# Recognition of a sigma-70 region 4 domain by a helical minibinder

The target is an RNA polymerase sigma-70 region 4 domain-containing protein from Bacteria.

Target sequence: MTALDFLSQAYRLDLRIDSKLEQINSLNELATKCTATISDMPRKPNQNNSSMADTVAKIVDLQIEIDRDIHQLIDIKRRIVASIKAVDNKEFQTLLELRFLCGCTWEEIAIKMGFSIQHTYRMRDRALKKIVVNASGE

Starting binder sequence: MSEEEEKKILKEAIEVWRKTKDTEKVIEILKDYPSDSLSISILYLFAKYGTKARVEKFLKIIDKMLNN

The predicted pose of the binder on its target:
Amino acid sequence: MTALDFLSQAYRLDLRIDSKLEQINSLNELATKCTATISDMPRKPNQNNSSMADTVAKIVDLQIEIDRDIHQLIDIKRRIVASIKAVDNKEFQTLLELRFLCGCTWEEIAIKMGFSIQHTYRMRDRALKKIVVNASGE
Amino acid sequence: MSEEEEKKILKEAIEVWRKTKDTEKVIEILKDYPSDSLSISILYLFAKYGTKARVEKFLKIIDKMLNN
């Protein structure tokens, strides 16, 4: 796993959490729509009740996944913070923190640190080389 | 935890969030219940470790679910 890959894990996991929240929202809207259109009708009421039960089950499964993902995110962020703090250059630490913990764009980082964008990219490349990546699980 | 208790707690959290936009006040409501419900656990974790935007997004979803 590359340093960039490691440092980007929190952002990727945040995107997965957001995706699952949108899936829950969509499933809930579908369930509301189906409830509003369901009448006392079908010869096989289990089809509609089974579809509603499947939808509720999918929402619960997504919530379980989100709970797990949040715990992983907390752990990943702790590991990222530790790796950045191990870098022996304060400017590199600040740049990596702004990018990978605060979510700043490289342009915003350049402005905040008082650098040109070109200098910021050179610092990025140097800072990434200083990151030590450990295997998952310890 | 009963479904009625969970619903009451979540409705209180929604009300407090809307009035204050203060994650610490949301945490105060939830701190005694973090393992009793998936929705409460997730909201607690978002309020404690996440952003206000994520708390807002999740509470809107929860509010919709409670009205179904």

The structures and the binding effects described here are all computed estimates, and only experiments could confirm them.

## The helix 4 face

The first step combines R54->A, F58->Y and M65->I, all in the binder's helix 4. Predicted binding is greatly reduced, and the starting design remains the incumbent. In that design, R54 forms salt bridges with the target's D14 and D18, F58 packs against the target's L21, and M65 lies against the target's N28. The model finds no reliable placement for the variant, so its new contacts cannot be read. One inference is that branched isoleucine fits less well beside N28 than flexible methionine, but the step does not separate the three changes.

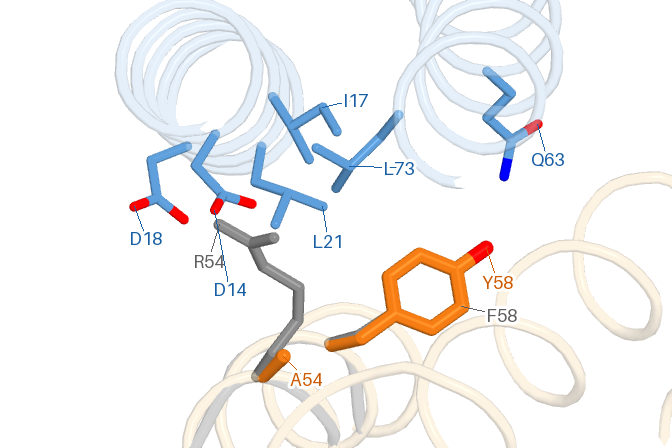
R54->A and F58->Y near target residues D14, D18, L21 and Q63, with the old side chains in gray, the new ones in orange and the target's residues in blue. Dashes in these pictures mark polar contacts in a single prediction; the discussion ignores those that don't recur across predictions.

The next step pairs two helix 4 substitutions, K64->L and M65->H, with Y49->M in helix 3. The combination is predicted to be severely damaging, and the incumbent stays. Before the change, K64 hydrogen-bonds to the target's N25 and forms a salt bridge with its E29, while Y49 packs on the target's I74. No trustworthy pose emerges for the variant. Leucine carries no charge to offer E29, which probably contributes to the loss, though the share of each substitution is unknown.

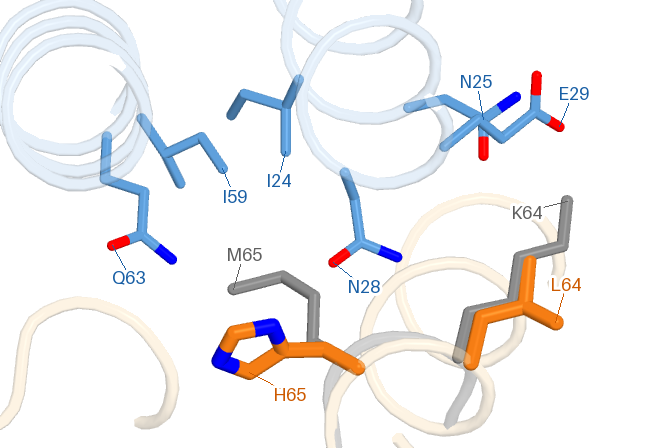
K64->L and M65->H beside target residues N25, N28, E29 and I59.

K57->R, F58->I and K64->G come next, again along helix 4. Predicted binding falls sharply, and the incumbent is kept. K57 starts out packed on the target's L21 and E22, with a salt bridge to E22. Arginine preserves the positive charge there, but isoleucine gives up the aromatic ring at 58, and glycine leaves nothing at 64 to reach N25 or E29. The loss of that side chain is a plausible cause, but the modelled pose is too uncertain to show what replaces these contacts.

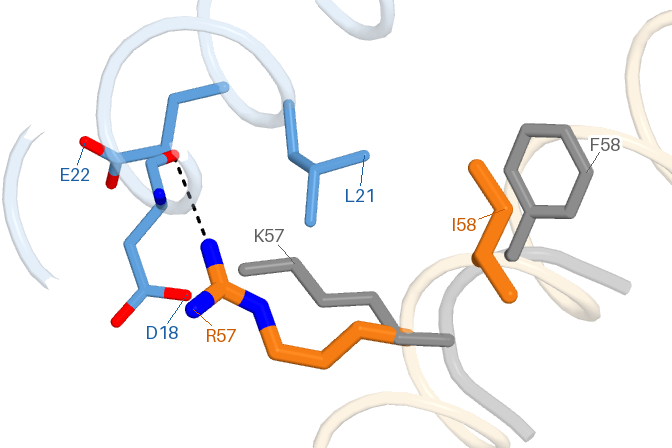
K57->R and F58->I near target residues D18, L21 and E22.

## Position 58 and its surroundings

This step joins S39->P in helix 3, F58->Y in helix 4 and N68->Q in the loop at the binder's end. Predicted binding is improved, and the variant becomes the new incumbent. Y58 keeps the packing on the target's L21 and adds a hydrogen bond to its Q63. Q68 retains N68's hydrogen bonds to the target's N28 and T32. P39, by contrast, gives up the hydrogen bond that S39 made to Q63 and only grazes that residue, and K57 no longer packs on E22. A likely reason for the gain is that tyrosine joins an aromatic face to a polar group, yet the three substitutions arrive together and none can claim the credit.

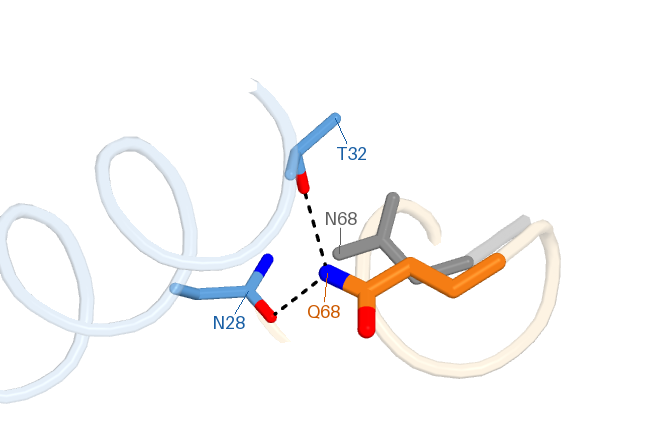
N68->Q beside target residues N28 and T32.

From this incumbent, the following step makes L38->V in helix 3 with K57->Y and Y58->E in helix 4. It is predicted to be highly damaging and is not carried forward. L38 had packed on the target's Q63 and I64, K57 had paired with E22, and Y58 had bridged L21 and Q63. The variant has no dependable pose. Glutamate places a negative charge where an aromatic ring met greasy L21, close to the acidic E22, which may well be unfavorable. The other two changes could also contribute.

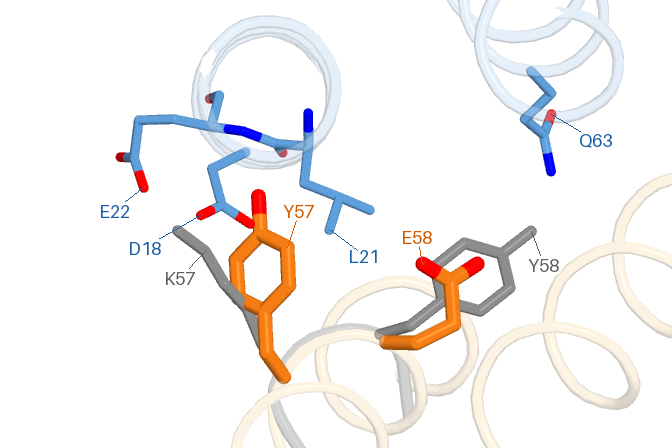
K57->Y and Y58->E around target residues D18, L21, E22 and Q63.

L38->F, Y58->N and M65->H are then tried together. Predicted binding is again much reduced, leaving the incumbent in place. Phenylalanine is bulkier than the leucine that sat against Q63 and I64, and asparagine is polar and has no ring to cover the target's L21. That missing aromatic surface is one reasonable explanation. Histidine at 65 also replaces the methionine next to N28, and with the complex poorly resolved in the model, the effects cannot be divided.

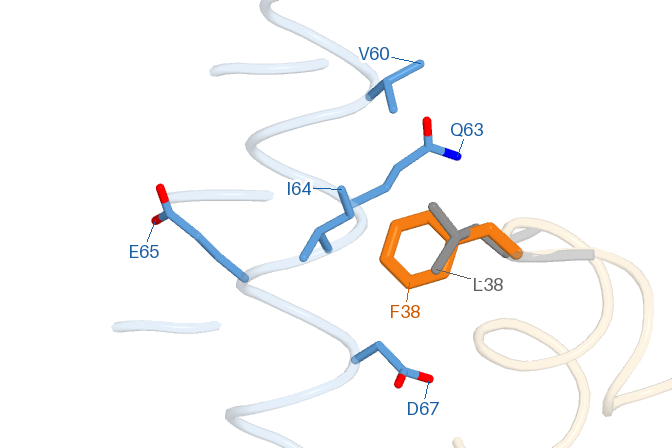
L38->F near target residues V60, Q63, I64 and D67.

## Positions 46 and 54

Here F46->L in helix 3 is combined with R54->A at helix 4. The pair is predicted to be advantageous, and it becomes the incumbent. On paper much is given up: F46 packed on the target's I17, L21, I66 and I70, whereas L46 keeps only I70. R54's salt bridges to D14 and D18 vanish, and A54 makes just slight contact with L21. S41 also loses its hydrogen bond to the target's D67.

Elsewhere the interface gains. K57 adds a salt bridge to D18 alongside the one to E22, I61 reaches the target's I24, and the backbone of Y49 hydrogen-bonds to K77. Smaller side chains at 46 and 54 may let the binder settle into these contacts. That is an inference about the pair, not about either substitution alone.

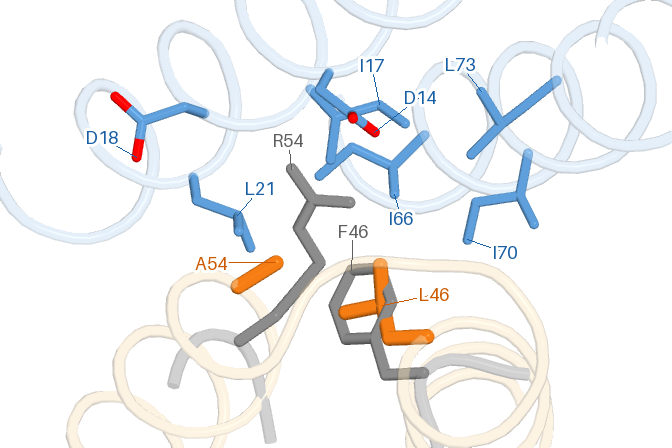
F46->L and R54->A among target residues D14, I17, D18, L21, I66 and I70.

## The helix 3 face and the turn after it

I42->V in helix 3 and G50->P in the loop that follows make up the next step. Predicted binding drops heavily, and the incumbent stands. I42 packs on the target's Q63, while G50 has only marginal contact with L73. Valine is as greasy as isoleucine but smaller, so it may cover Q63 less well. Proline also restricts the loop's backbone, and without a confident model the two effects remain entangled.

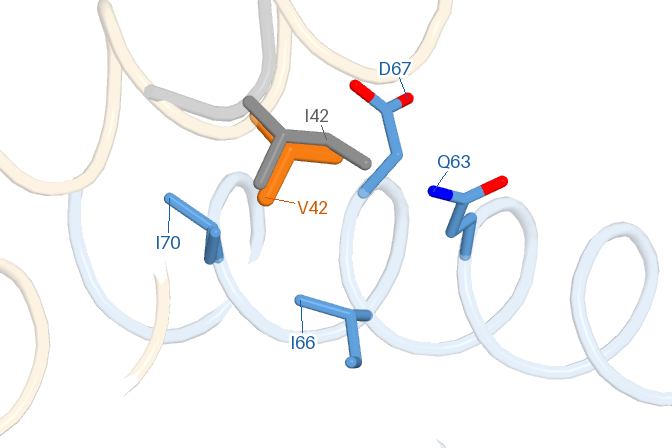
I42->V facing target residues Q63, I66, D67 and I70.

With S41->G and L45->R, both in helix 3, predicted binding is essentially unchanged. The pair is tolerated, but the incumbent is retained. S41 had little contact with the target's D67, and G41 has no lasting contact at all. R45 still packs on I70, as L45 did, and adds contact with H71 and a salt bridge to D67. Arginine's long carbon chain and positive charge plausibly suit a spot where a greasy residue and an acidic one lie close together, even though the extra contacts bring no predicted gain.

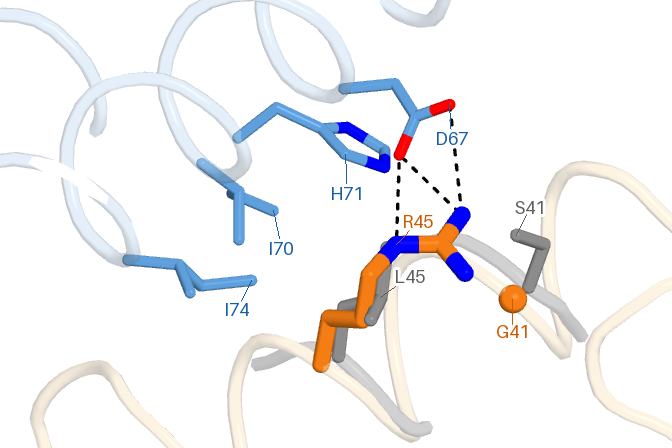
S41->G and L45->R beside target residues D67, I70 and H71.

## The far end of helix 4

I61->S and M65->N are introduced together in helix 4. The effect is predicted to be strongly damaging, so neither is kept. I61 had packed on the target's L21, I24 and N25, and M65 on N28 and I59. S61 instead hydrogen-bonds to N28, and N65 scarcely reaches that residue. The binder also shifts, and L38 loses Q63 while L45 and L46 both lose I70. Small polar side chains probably cannot replace the greasy surface lost here, and one new hydrogen bond does not make up the difference.

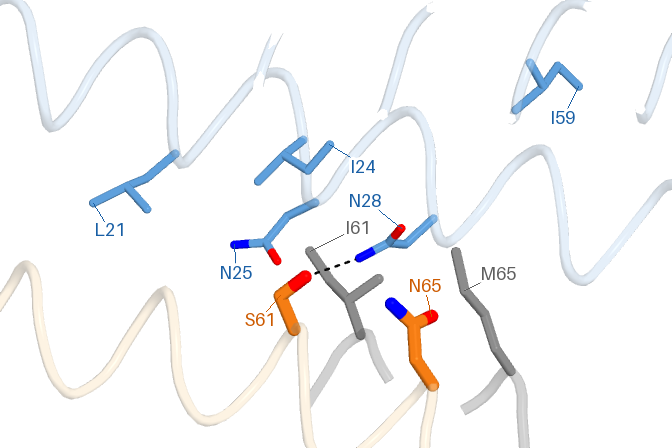
I61->S and M65->N near target residues L21, I24, N25, N28 and I59.

A54->G and M65->F follow, also in helix 4. Predicted binding is reduced by a wide margin, and the incumbent holds. A54 touches L21 only lightly, so little direct contact is at stake there. Phenylalanine stays greasy at 65, but its rigid ring may not fit between N28 and I59 as flexible methionine does. The model gives no firm pose against which to test this, and glycine's part remains open.

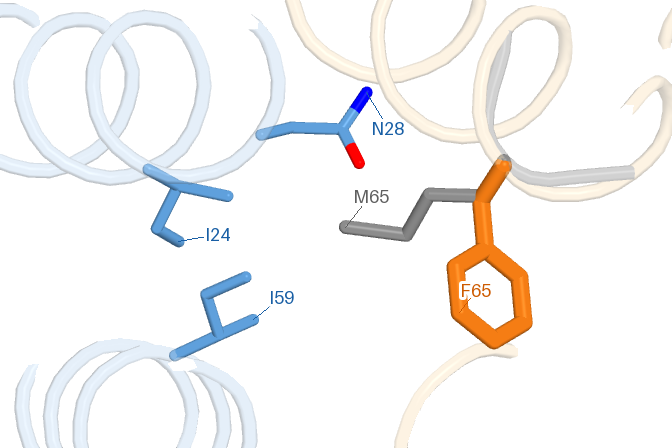
M65->F beside target residues I24, N28 and I59.

## The greasy core of the contact

Two neighboring helix 3 substitutions, L45->I and L46->V, form the next step. They are predicted to be very damaging as a pair, and the incumbent is unchanged. Both leucines pack on the target's I70. The replacements are greasy too, so polarity cannot be the cause. Their different shape, and valine's smaller size, may weaken the fit against I70, though the complex is not modelled with enough confidence to show it.

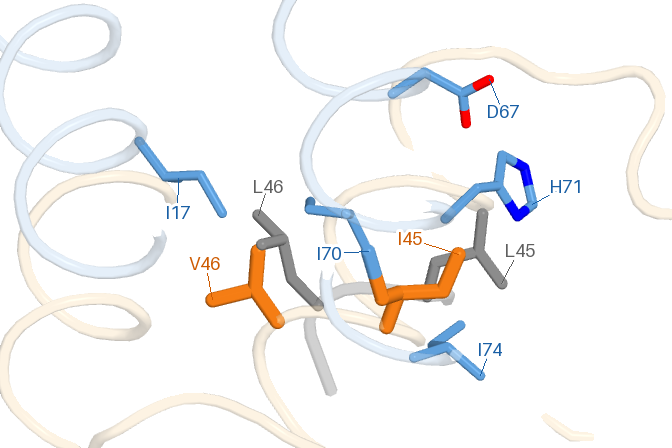
L45->I and L46->V near target residues I17, I70, H71 and I74.

I42->Q and I61->Q place glutamine in helix 3 and helix 4. Predicted binding suffers a large loss, and both isoleucines stay. I42 covers the target's Q63, and I61 nestles among L21, I24 and N25. Glutamine is polar and gives these greasy contacts less support, which is a likely contributor. The variant's own contacts cannot be described reliably.

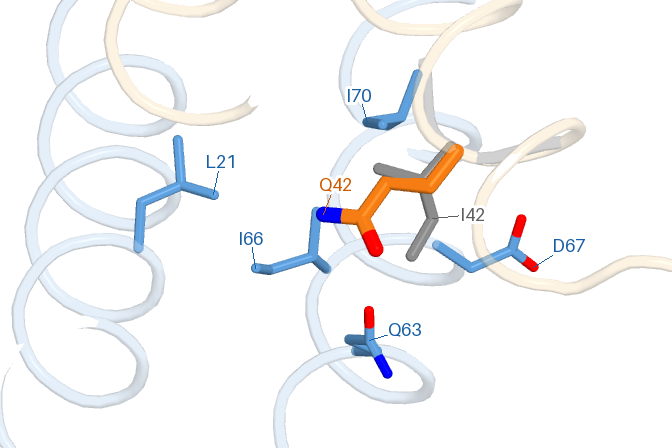
I42->Q near target residues Q63, I66, D67 and I70.

## Beyond the contact surface

K19->R in helix 1, I29->V in helix 2 and K60->S in helix 4 are tried as a set. Predicted binding is greatly reduced, and the incumbent is kept. None of these positions has a lasting contact with the target before or after the change, so the contacts do not explain the result. An effect on the binder's own fold is possible but not shown.

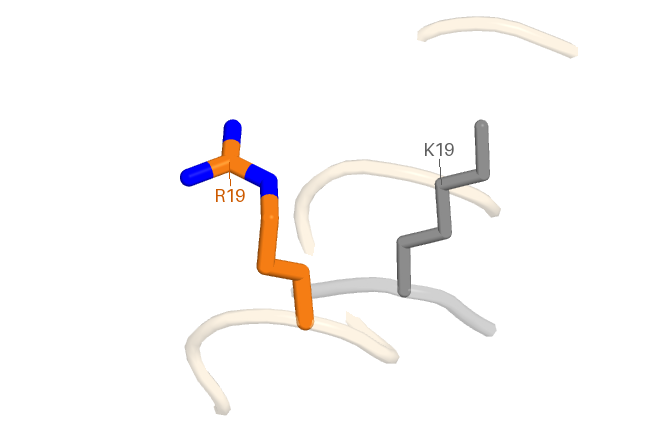
K19->R in helix 1, with no target residue close enough to be drawn.

## Lysine 57, tyrosine 58 and the leucine-methionine pair

K57->Y and Y58->G alter adjacent helix 4 positions. The change is predicted to be severely damaging, and the incumbent remains. K57 pairs with the target's D18 and E22, while Y58 packs on L21 and hydrogen-bonds to Q63. Tyrosine lacks lysine's positive charge, and glycine has no side chain, so both sets of interactions are probably lost. The uncertain pose prevents a finer account.

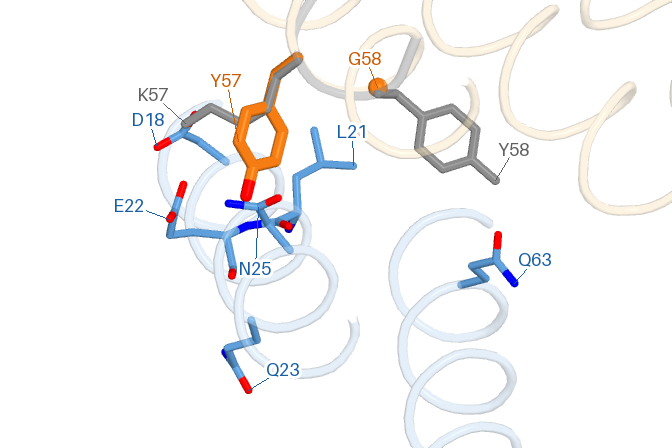
K57->Y and Y58->G around target residues D18, L21, E22 and Q63.

L45->P in helix 3 and M65->L in helix 4 are also combined. Predicted binding is reduced, plainly but less drastically, and the incumbent is retained. P45 still packs on the target's I70 and adds I74. L65, however, loses I59 and only brushes N28. The weaker contact at 65 fits the decline, although proline's effect on helix 3 cannot be excluded.

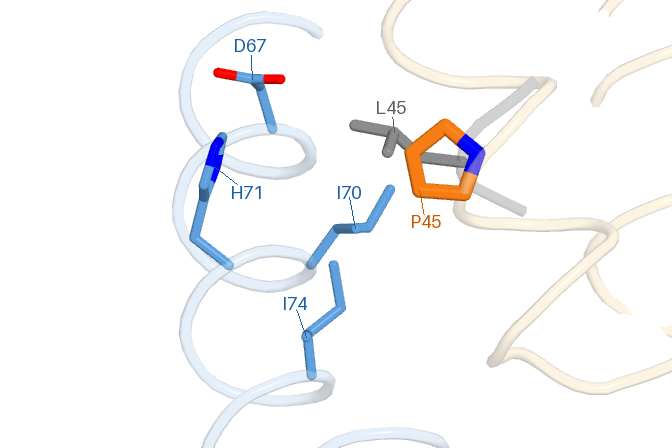
L45->P near target residues I70, H71 and I74.

## The resulting interface

The overall best design is the incumbent carrying S39->P, F46->L, R54->A, F58->Y and N68->Q. Its predicted binding is far better than that of the starting design, and its modelled interface is confident.

Final binder sequence: MSEEEEKKILKEAIEVWRKTKDTEKVIEILKDYPSDSLPISILYLLAKYGTKAAVEKYLKIIDKMLNQ

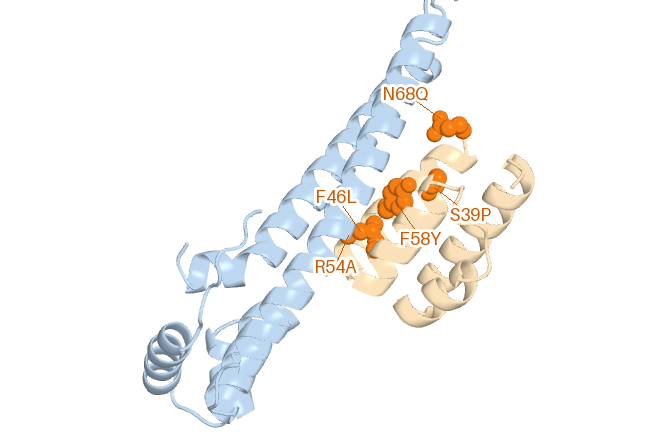
The whole final complex, with the target in pale blue, the binder in pale orange and the side chains that differ from the start as orange spheres.

## What this target wants from a binder

The predictions favor a greasy helix 3 face. L38 and I42 cover the target's Q63, L45 and L46 meet I70, and Y49 packs on I74. Changes at 38, 42 and 49 accompany large losses. Position 45 accepts arginine beside D67, but isoleucine and proline appear only in weaker designs. At 46, leucine is favored over phenylalanine when R54->A comes with it, whereas valine appears in a failed pair.

On helix 4, the favored pattern is mixed. Lysine at 57 answers D18 and E22, and lysine at 64 answers E29. An aromatic residue at 58 covers L21, with tyrosine also reaching Q63. Isoleucine at 61 fills the space near L21 and I24, and methionine at 65 suits N28 and I59 better than any replacement tried.

What to avoid, by these predictions, is a polar residue at 42 or 61, a lost charge at 57 or 64, and a lost ring at 58. More contact is not always better, since giving up R54's salt bridges accompanies a gain. Every step changes several residues at once, so these are patterns to test singly, not proven effects of individual side chains.